# Swaps in a nanobody against a BrnT family toxin

The target is a BrnT family toxin: MDFDWALFQGQGVTVEEVSESFEDPFCIRLLPDRGAIAEHSRYFCLGMTLRGKGVFSVYSTNGKQVKVLAARTMAEEETFFYNRKAREYL

The starting nanobody, numbered sequentially along its chain, is: EVQLVESGGGLVQPGGSLTLSCAASGFTFSDNVMAWYRQAPGKKRELVAAIFNAVAIAYMDSVKGRFTISRDNAKNSVYLQMNSLRAEDTAVYYCARTEYFDQDKRSWGQGTLVTVSS

Modelled complex:
Amino acid sequence: MDFDWALFQGQGVTVEEVSESFEDPFCIRLLPDRGAIAEHSRYFCLGMTLRGKGVFSVYSTNGKQVKVLAARTMAEEETFFYNRKAREYL
Amino acid sequence: EVQLVESGGGLVQPGGSLTLSCAASGFTFSDNVMAWYRQAPGKKRELVAAIFNAVAIAYMDSVKGRFTISRDNAKNSVYLQMNSLRAEDTAVYYCARTEYFDQDKRSWGQGTLVTVSS
């Protein structure tokens, strides 16, 4: 995964933790209601680190590079989504 | 000034149905995960259902198949259709959202009481 960290603002998560969360095979990527990829559109990623820390990230992308705008640990609602969706793949 | 206003609670018999509504203002509604929580007397508040969009929806196990969460981004509203109600569903139901970049600043409505009793 090719990342751009220039605008990154993390709250309680490191660049390494965010990177790990994007590589989670069960990560959930939430698109806007319109579903189109555009460079200025904001997307969300819910993924776990290798040590099991839940990460919520906001990113944009041009299809080749992911620009991470902000990240933090998952809120209760986001952990709830992740856990329910992960069960559906099992 | 975030505002979340719940409505639709009331007294209903077991097996009955209710629809809860939550009107939201003061934030960009479509960018937020919306949720319903509930709290029965003497119990911890618990997450019932959460929605981001039509394909990102989750429910607690005990309500799955009975409750349906939905949202209408044009009306800044989130809904909870509750069917096949049981006594254990009796609680105050709260509409909630988490601040986009401040997870410690969850916004709550005032709550609406649902009583399931014969």

All structures and binding effects here are computed predictions, not measurements.

## I51L

Taken on its own, I51L in CDR2 is predicted to disfavor binding. Binder I51 has no steady contact with the target, yet the leucine mutant cannot be placed reliably. The contacts do not explain this, though isoleucine may support the loop's shape. I51 stays.

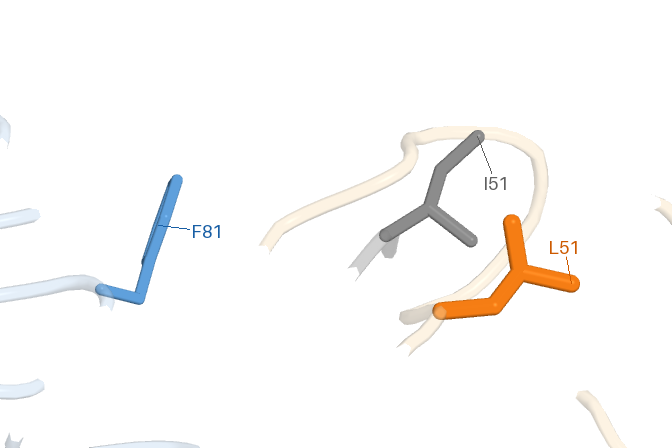
I51L near target F81, with the old side chain gray, the new one orange and the target blue. The close-ups each come from a single predicted structure, whose polar contacts are dashed; a bond that most other predictions lack is treated as absent in the text.

## I57A

Were the binder to take on I57A in CDR2, the predicted result would be better binding. Isoleucine grazes target F81 and K85, and alanine grazes only F81. The pose shifts, however, so that binder F52 gains packing against target E78, and binder Y100 against target F56. Removing the branched side chain may let the nanobody settle differently. I57A is carried forward.

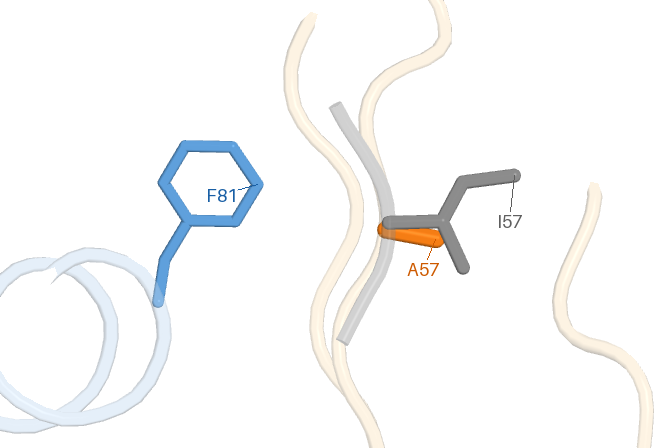
I57A beside target F81.

## F101L

F101L, in CDR3, is a large predicted regression from the best design so far. Phenylalanine rests on target strand residues V58 and A70, while the leucine mutant has no dependable pose. Leucine is hydrophobic too, but probably cannot replace the broad, flat ring. F101 stays.

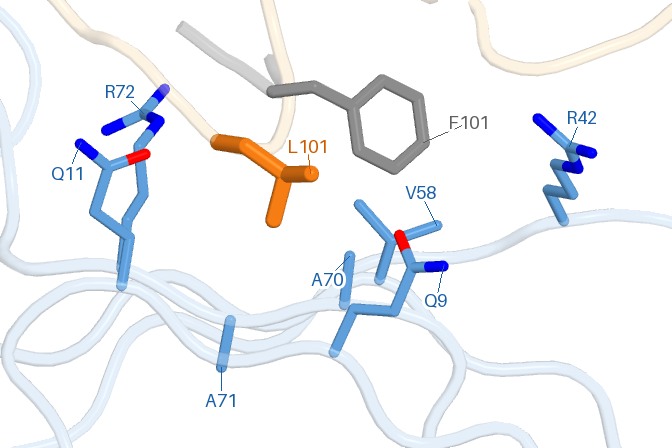
F101L among target Q11, V58, A70 and R72.

## D31W

By itself, D31W in CDR1 appears to weaken modelled binding. Aspartate forms a salt bridge with target R42, whereas tryptophan only lies against it. That packing seems a poor trade for a complementary charge, and the swap is dropped.

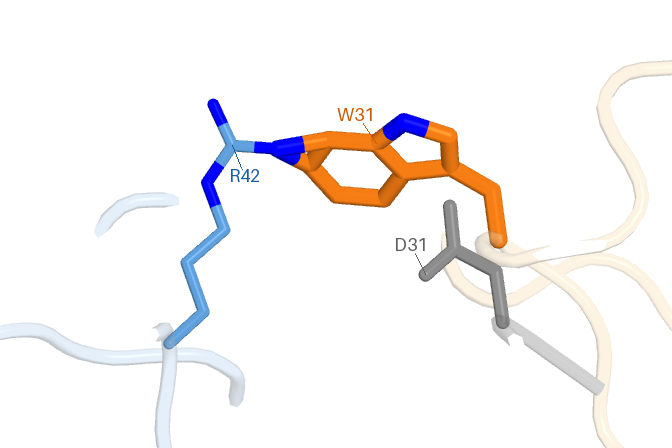
D31W beside target R42.

## F101I

With F101I, the binder would be expected to suffer a large loss of binding. The ring's contact with target V58 and A70 gives way to an uncertain placement of the whole nanobody. As with leucine, a branched aliphatic group seems the wrong shape for this surface. F101 is retained.

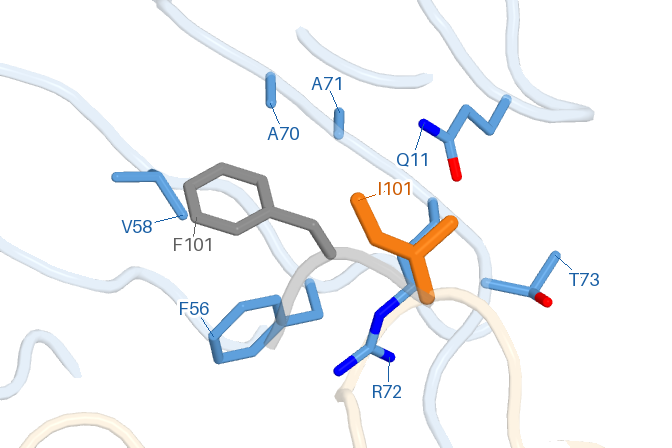
F101I laid onto the earlier design's pose, near target F56, V58, A70 and R72.

## E99D

E99D, in CDR3, is a predicted improvement on the best design so far. The backbone of E99 hydrogen-bonds to target R72, which D99 only brushes in this model. Elsewhere, backbone hydrogen bonds appear from binder S30 to target R42 and from binder Q103 to target Q11, while binder T98 loses its bond to target E77. The shorter acid may act indirectly, by adjusting how the loops sit. E99D joins I57A.

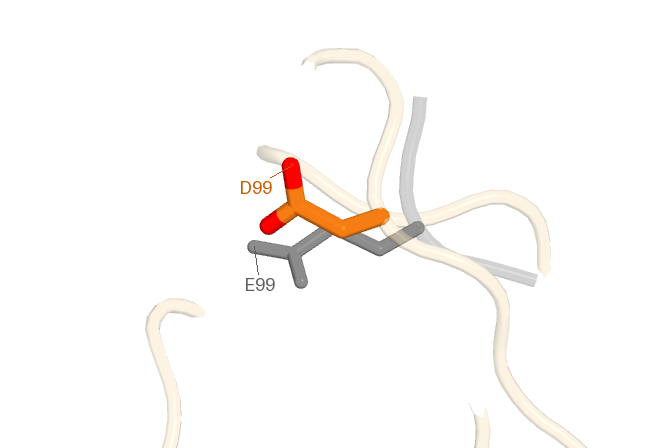
E99D, with no target residue close enough to be drawn.

## A57M

Taken alone, A57M in CDR2 appears binding-neutral in the prediction. Both side chains only skim target F81 and K85. Since the long methionine is tolerated, isoleucine's drawback may have been branching near the backbone rather than size. Alanine stays.

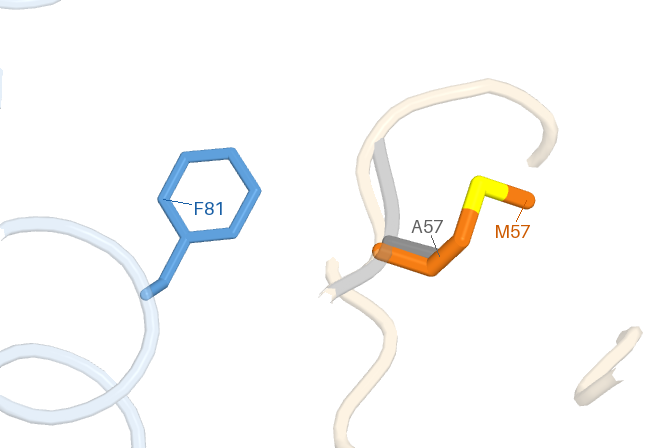
A57M beside target F81.

## D31E

Were the binder to adopt D31E in CDR1, predicted binding would decline. Glutamate keeps the salt bridge with target R42, but binder S30 loses its backbone hydrogen bond to that arginine, while binder T98 regains its bond to target E77. Together with D31W, this suggests that both charge and reach matter. D31 is kept.

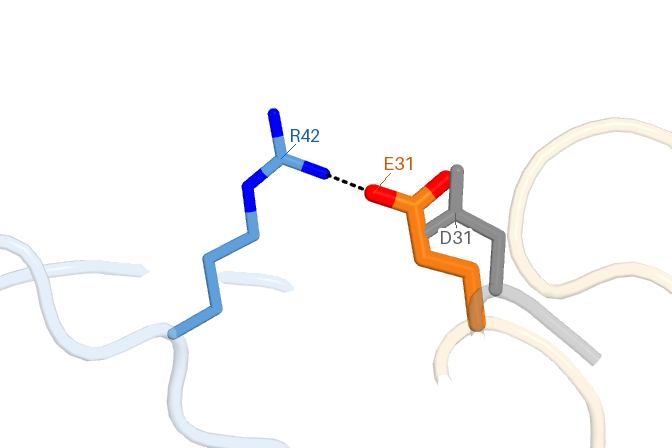
D31E beside target R42.

## V33A

V33A, in CDR1, falls far behind the best design so far in computed binding. Valine sits against target helix residue E77, and with alanine no convincing complex emerges. Even a charged residue offers carbon atoms for packing, and alanine may be too short to reach them. V33 stays.

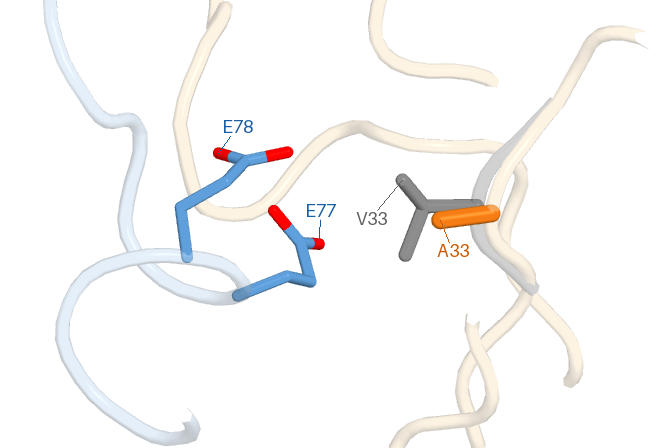
V33A laid onto the earlier design's pose, near target E77 and E78.

## Q103W

On its own, Q103W in CDR3 is predicted to disfavor binding strongly. Glutamine lies against target R72, hydrogen-bonds to T73 and makes a backbone hydrogen bond to Q11. Tryptophan still bonds to Q11 and packs against R72 and A75, but the T73 bond is gone. This strand seems to suit a slim polar side chain better than a bulky ring. Q103 remains.

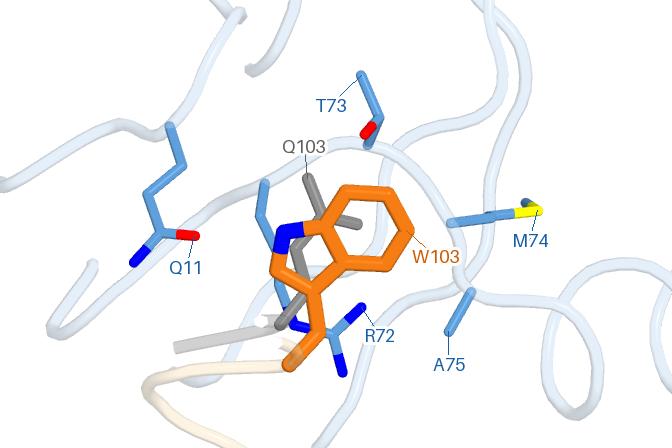
Q103W among target Q11, R72, T73 and A75.

## F101M

Giving the binder F101M would bring a large loss of predicted binding. Phenylalanine covers target V58 and A70, whereas this mutant cannot be positioned with confidence. Flexible methionine thus joins leucine and isoleucine, suggesting that hydrophobicity alone is insufficient and the aromatic ring matters. F101 is kept.

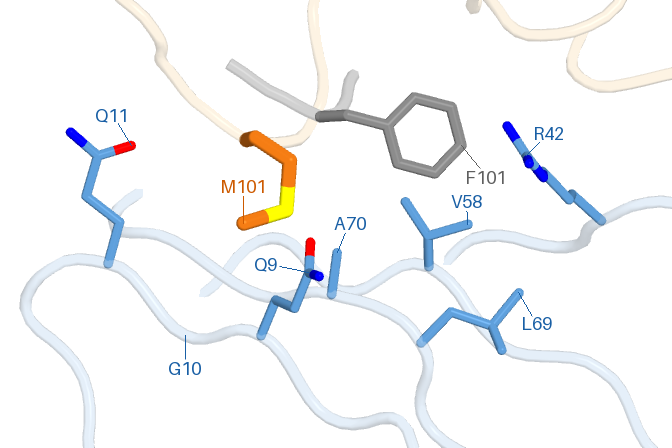
F101M among target Q11, R42, V58 and A70.

## F52I

F52I, in CDR2, is a large predicted advance on the best design so far. Both side chains pack against target L30, F56, E78 and F81. The gains lie nearby: binder A50 meets target F80, while binder N53 hydrogen-bonds to target D33 and binder A54 packs against it. The smaller hydrophobic residue may fill the same patch while letting CDR2 draw closer. F52I is carried forward with I57A and E99D.

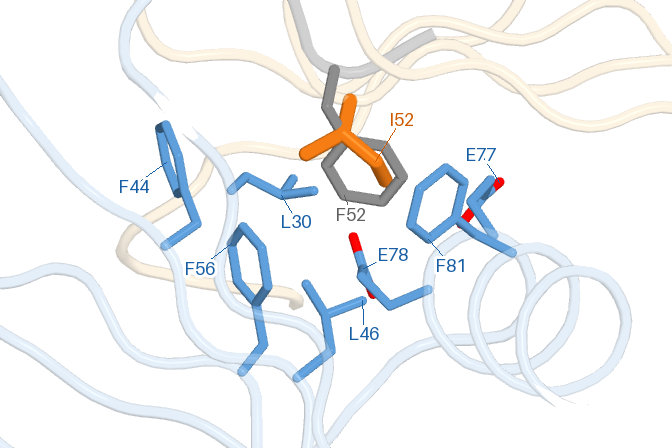
F52I among target L30, F56, E78 and F81.

## S30Y

In isolation, S30Y in CDR1 appears to leave modelled binding about the same. The backbone hydrogen bond to target R42 survives, and tyrosine adds packing against that residue. The useful contact here is probably the backbone's, which either residue can supply. S30 stays.

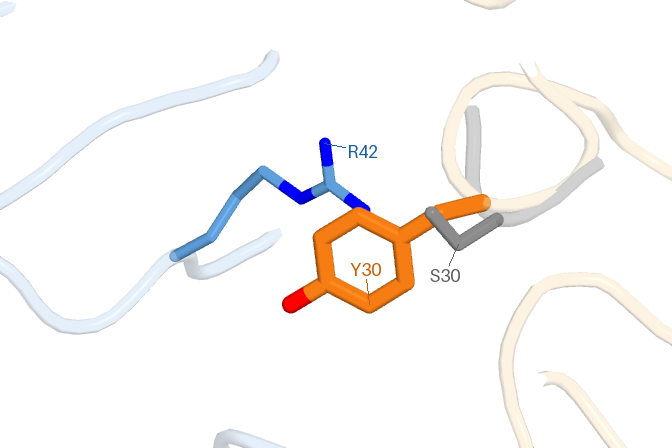
S30Y beside target R42.

## D99K

Were the binder to take on D99K in CDR3, the expected result would be much weaker binding. The backbone bond to target R72 persists, but binder S30 loses its bond to target R42, and binder V33 and A50 lose their packing against target E77. New contacts form between binder I52 and target F44, binder T98 and target E77, and binder R106 and target E76, apparently without compensating. Reversing the charge may disturb the loops or sit poorly with the target's arginines. D99 is retained.

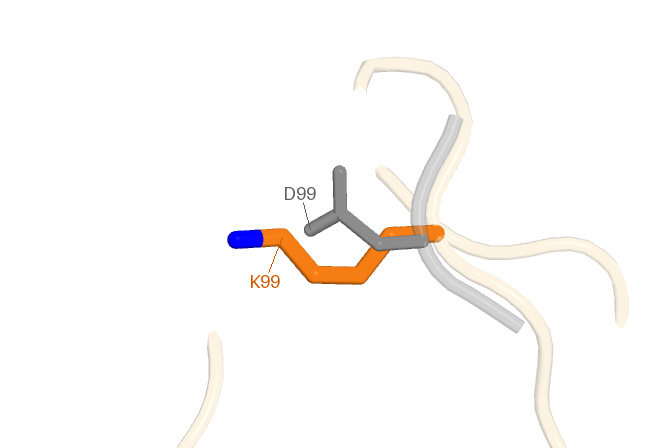
D99K, with no target residue near enough to be shown.

## Y100F

Y100F, in CDR3, is a steep predicted step down from the best design so far. Both rings pack against target R42, F44 and F56, and both residues keep the backbone bond to R72. Phenylalanine also reaches target V58, while binder I52 loses contact with target E78. The hydroxyl seems to matter, but these modest contact changes do not explain so large a loss. Y100 stays.

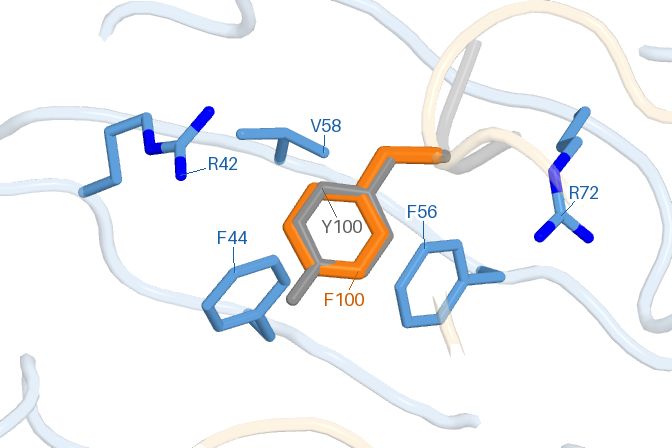
Y100F among target R42, F44, F56, V58 and R72.

## Y59Q

Taken on its own, Y59Q in CDR2 is computed to disfavor binding heavily. Y59 makes a backbone hydrogen bond to target R84, and the mutant yields no trustworthy binding geometry. Glutamine has the same backbone, so the ring may serve to hold this segment in position. Y59 is kept.

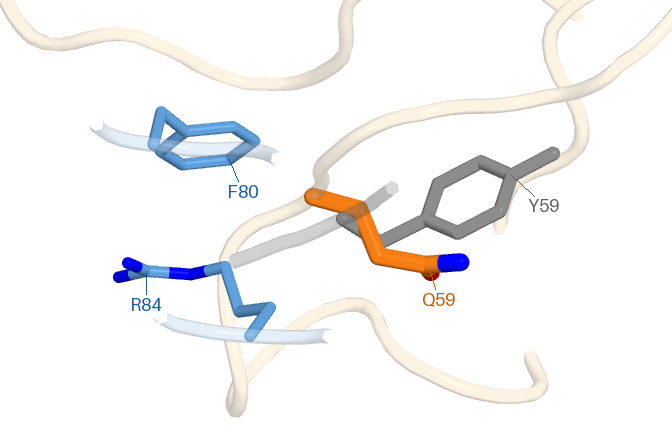
Y59Q laid onto the earlier design's pose, near target F80 and R84.

## A56I

With A56I in CDR2, predicted binding would drop sharply. Either residue packs against target L30 and F81, but in the mutant binder I52 trades target E78 for L46, and binder A54 loses its packing against target D33. The extra bulk probably displaces the loop from a close fit. A56 remains.

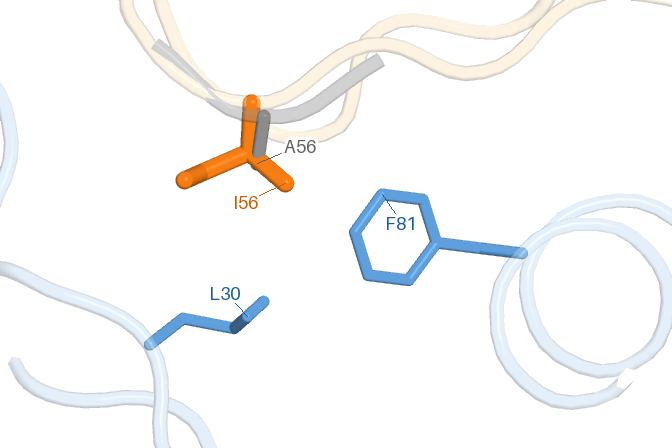
A56I beside target L30 and F81.

## V55I

V55I, in CDR2, is about level with the best design so far in predicted binding. Valine lightly touches the target loop from L31 to R34, and isoleucine brushes only D33. Such a peripheral position seems to gain little from an extra carbon. V55 stays.

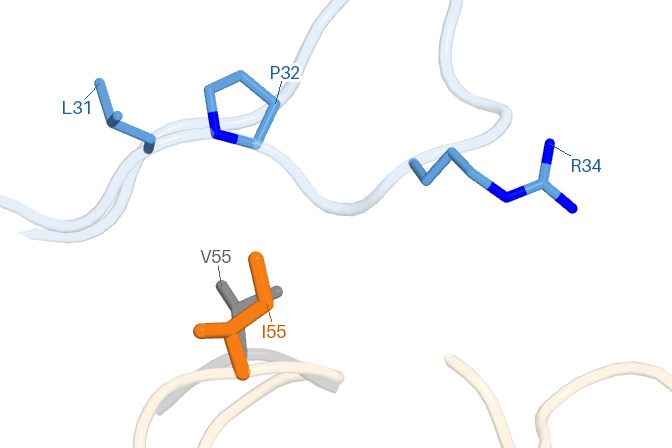
V55I near target L31, P32 and R34.

## The resulting design

The best design overall carries F52I, I57A and E99D. It is predicted to bind far better than the start, with a confidently modelled interface.

Its sequence is: EVQLVESGGGLVQPGGSLTLSCAASGFTFSDNVMAWYRQAPGKKRELVAAIINAVAAAYMDSVKGRFTISRDNAKNSVYLQMNSLRAEDTAVYYCARTDYFDQDKRSWGQGTLVTVSS

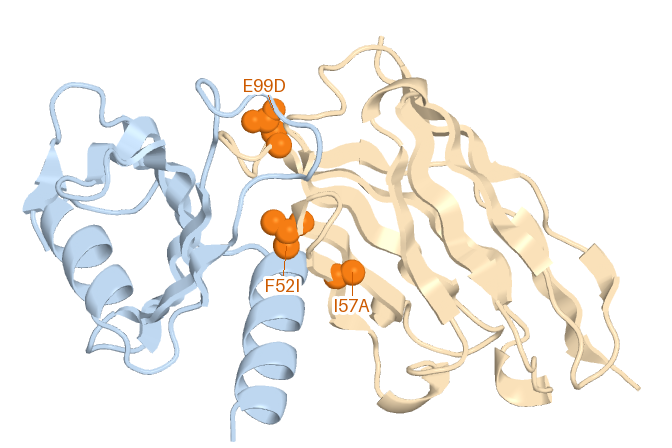
The whole final complex, with the target pale blue, the binder pale orange and the side chains that differ from the start as orange spheres.

## What this target wants from a binder

The predictions favor a compact CDR2 against the hydrophobic patch formed by target L30, F56 and F81. That means isoleucine over phenylalanine at binder position 52, alanine at 56, and alanine or methionine at 57. In this arrangement, binder N53 and A54 reach target D33. Binder I51 and Y59 are best kept, perhaps as structural supports.

In CDR3, the models prefer binder Y100 against target R42, F44 and F56, binder F101 against target V58 and A70, and polar binder Q103 beside target Q11 and T73. Short, acidic aspartate is favored at binder position 99, and also at 31 in CDR1, where it pairs with target R42.

Along the target helix, binder V33 is preferred over alanine against E77. Binder Y37, L47 and R106 also meet the stretch from target E76 to F80, and binder D61 and K64 pair with target R87 and E88, though no swap tests these positions.

The predictions argue against extra bulk at binder positions 56 and 103, aliphatic replacements at 101, removing the hydroxyl at 100, lengthening the acid at 31 or 99, and lysine at 99. Binder positions 30 and 55 tolerate the swaps tried, without a predicted gain.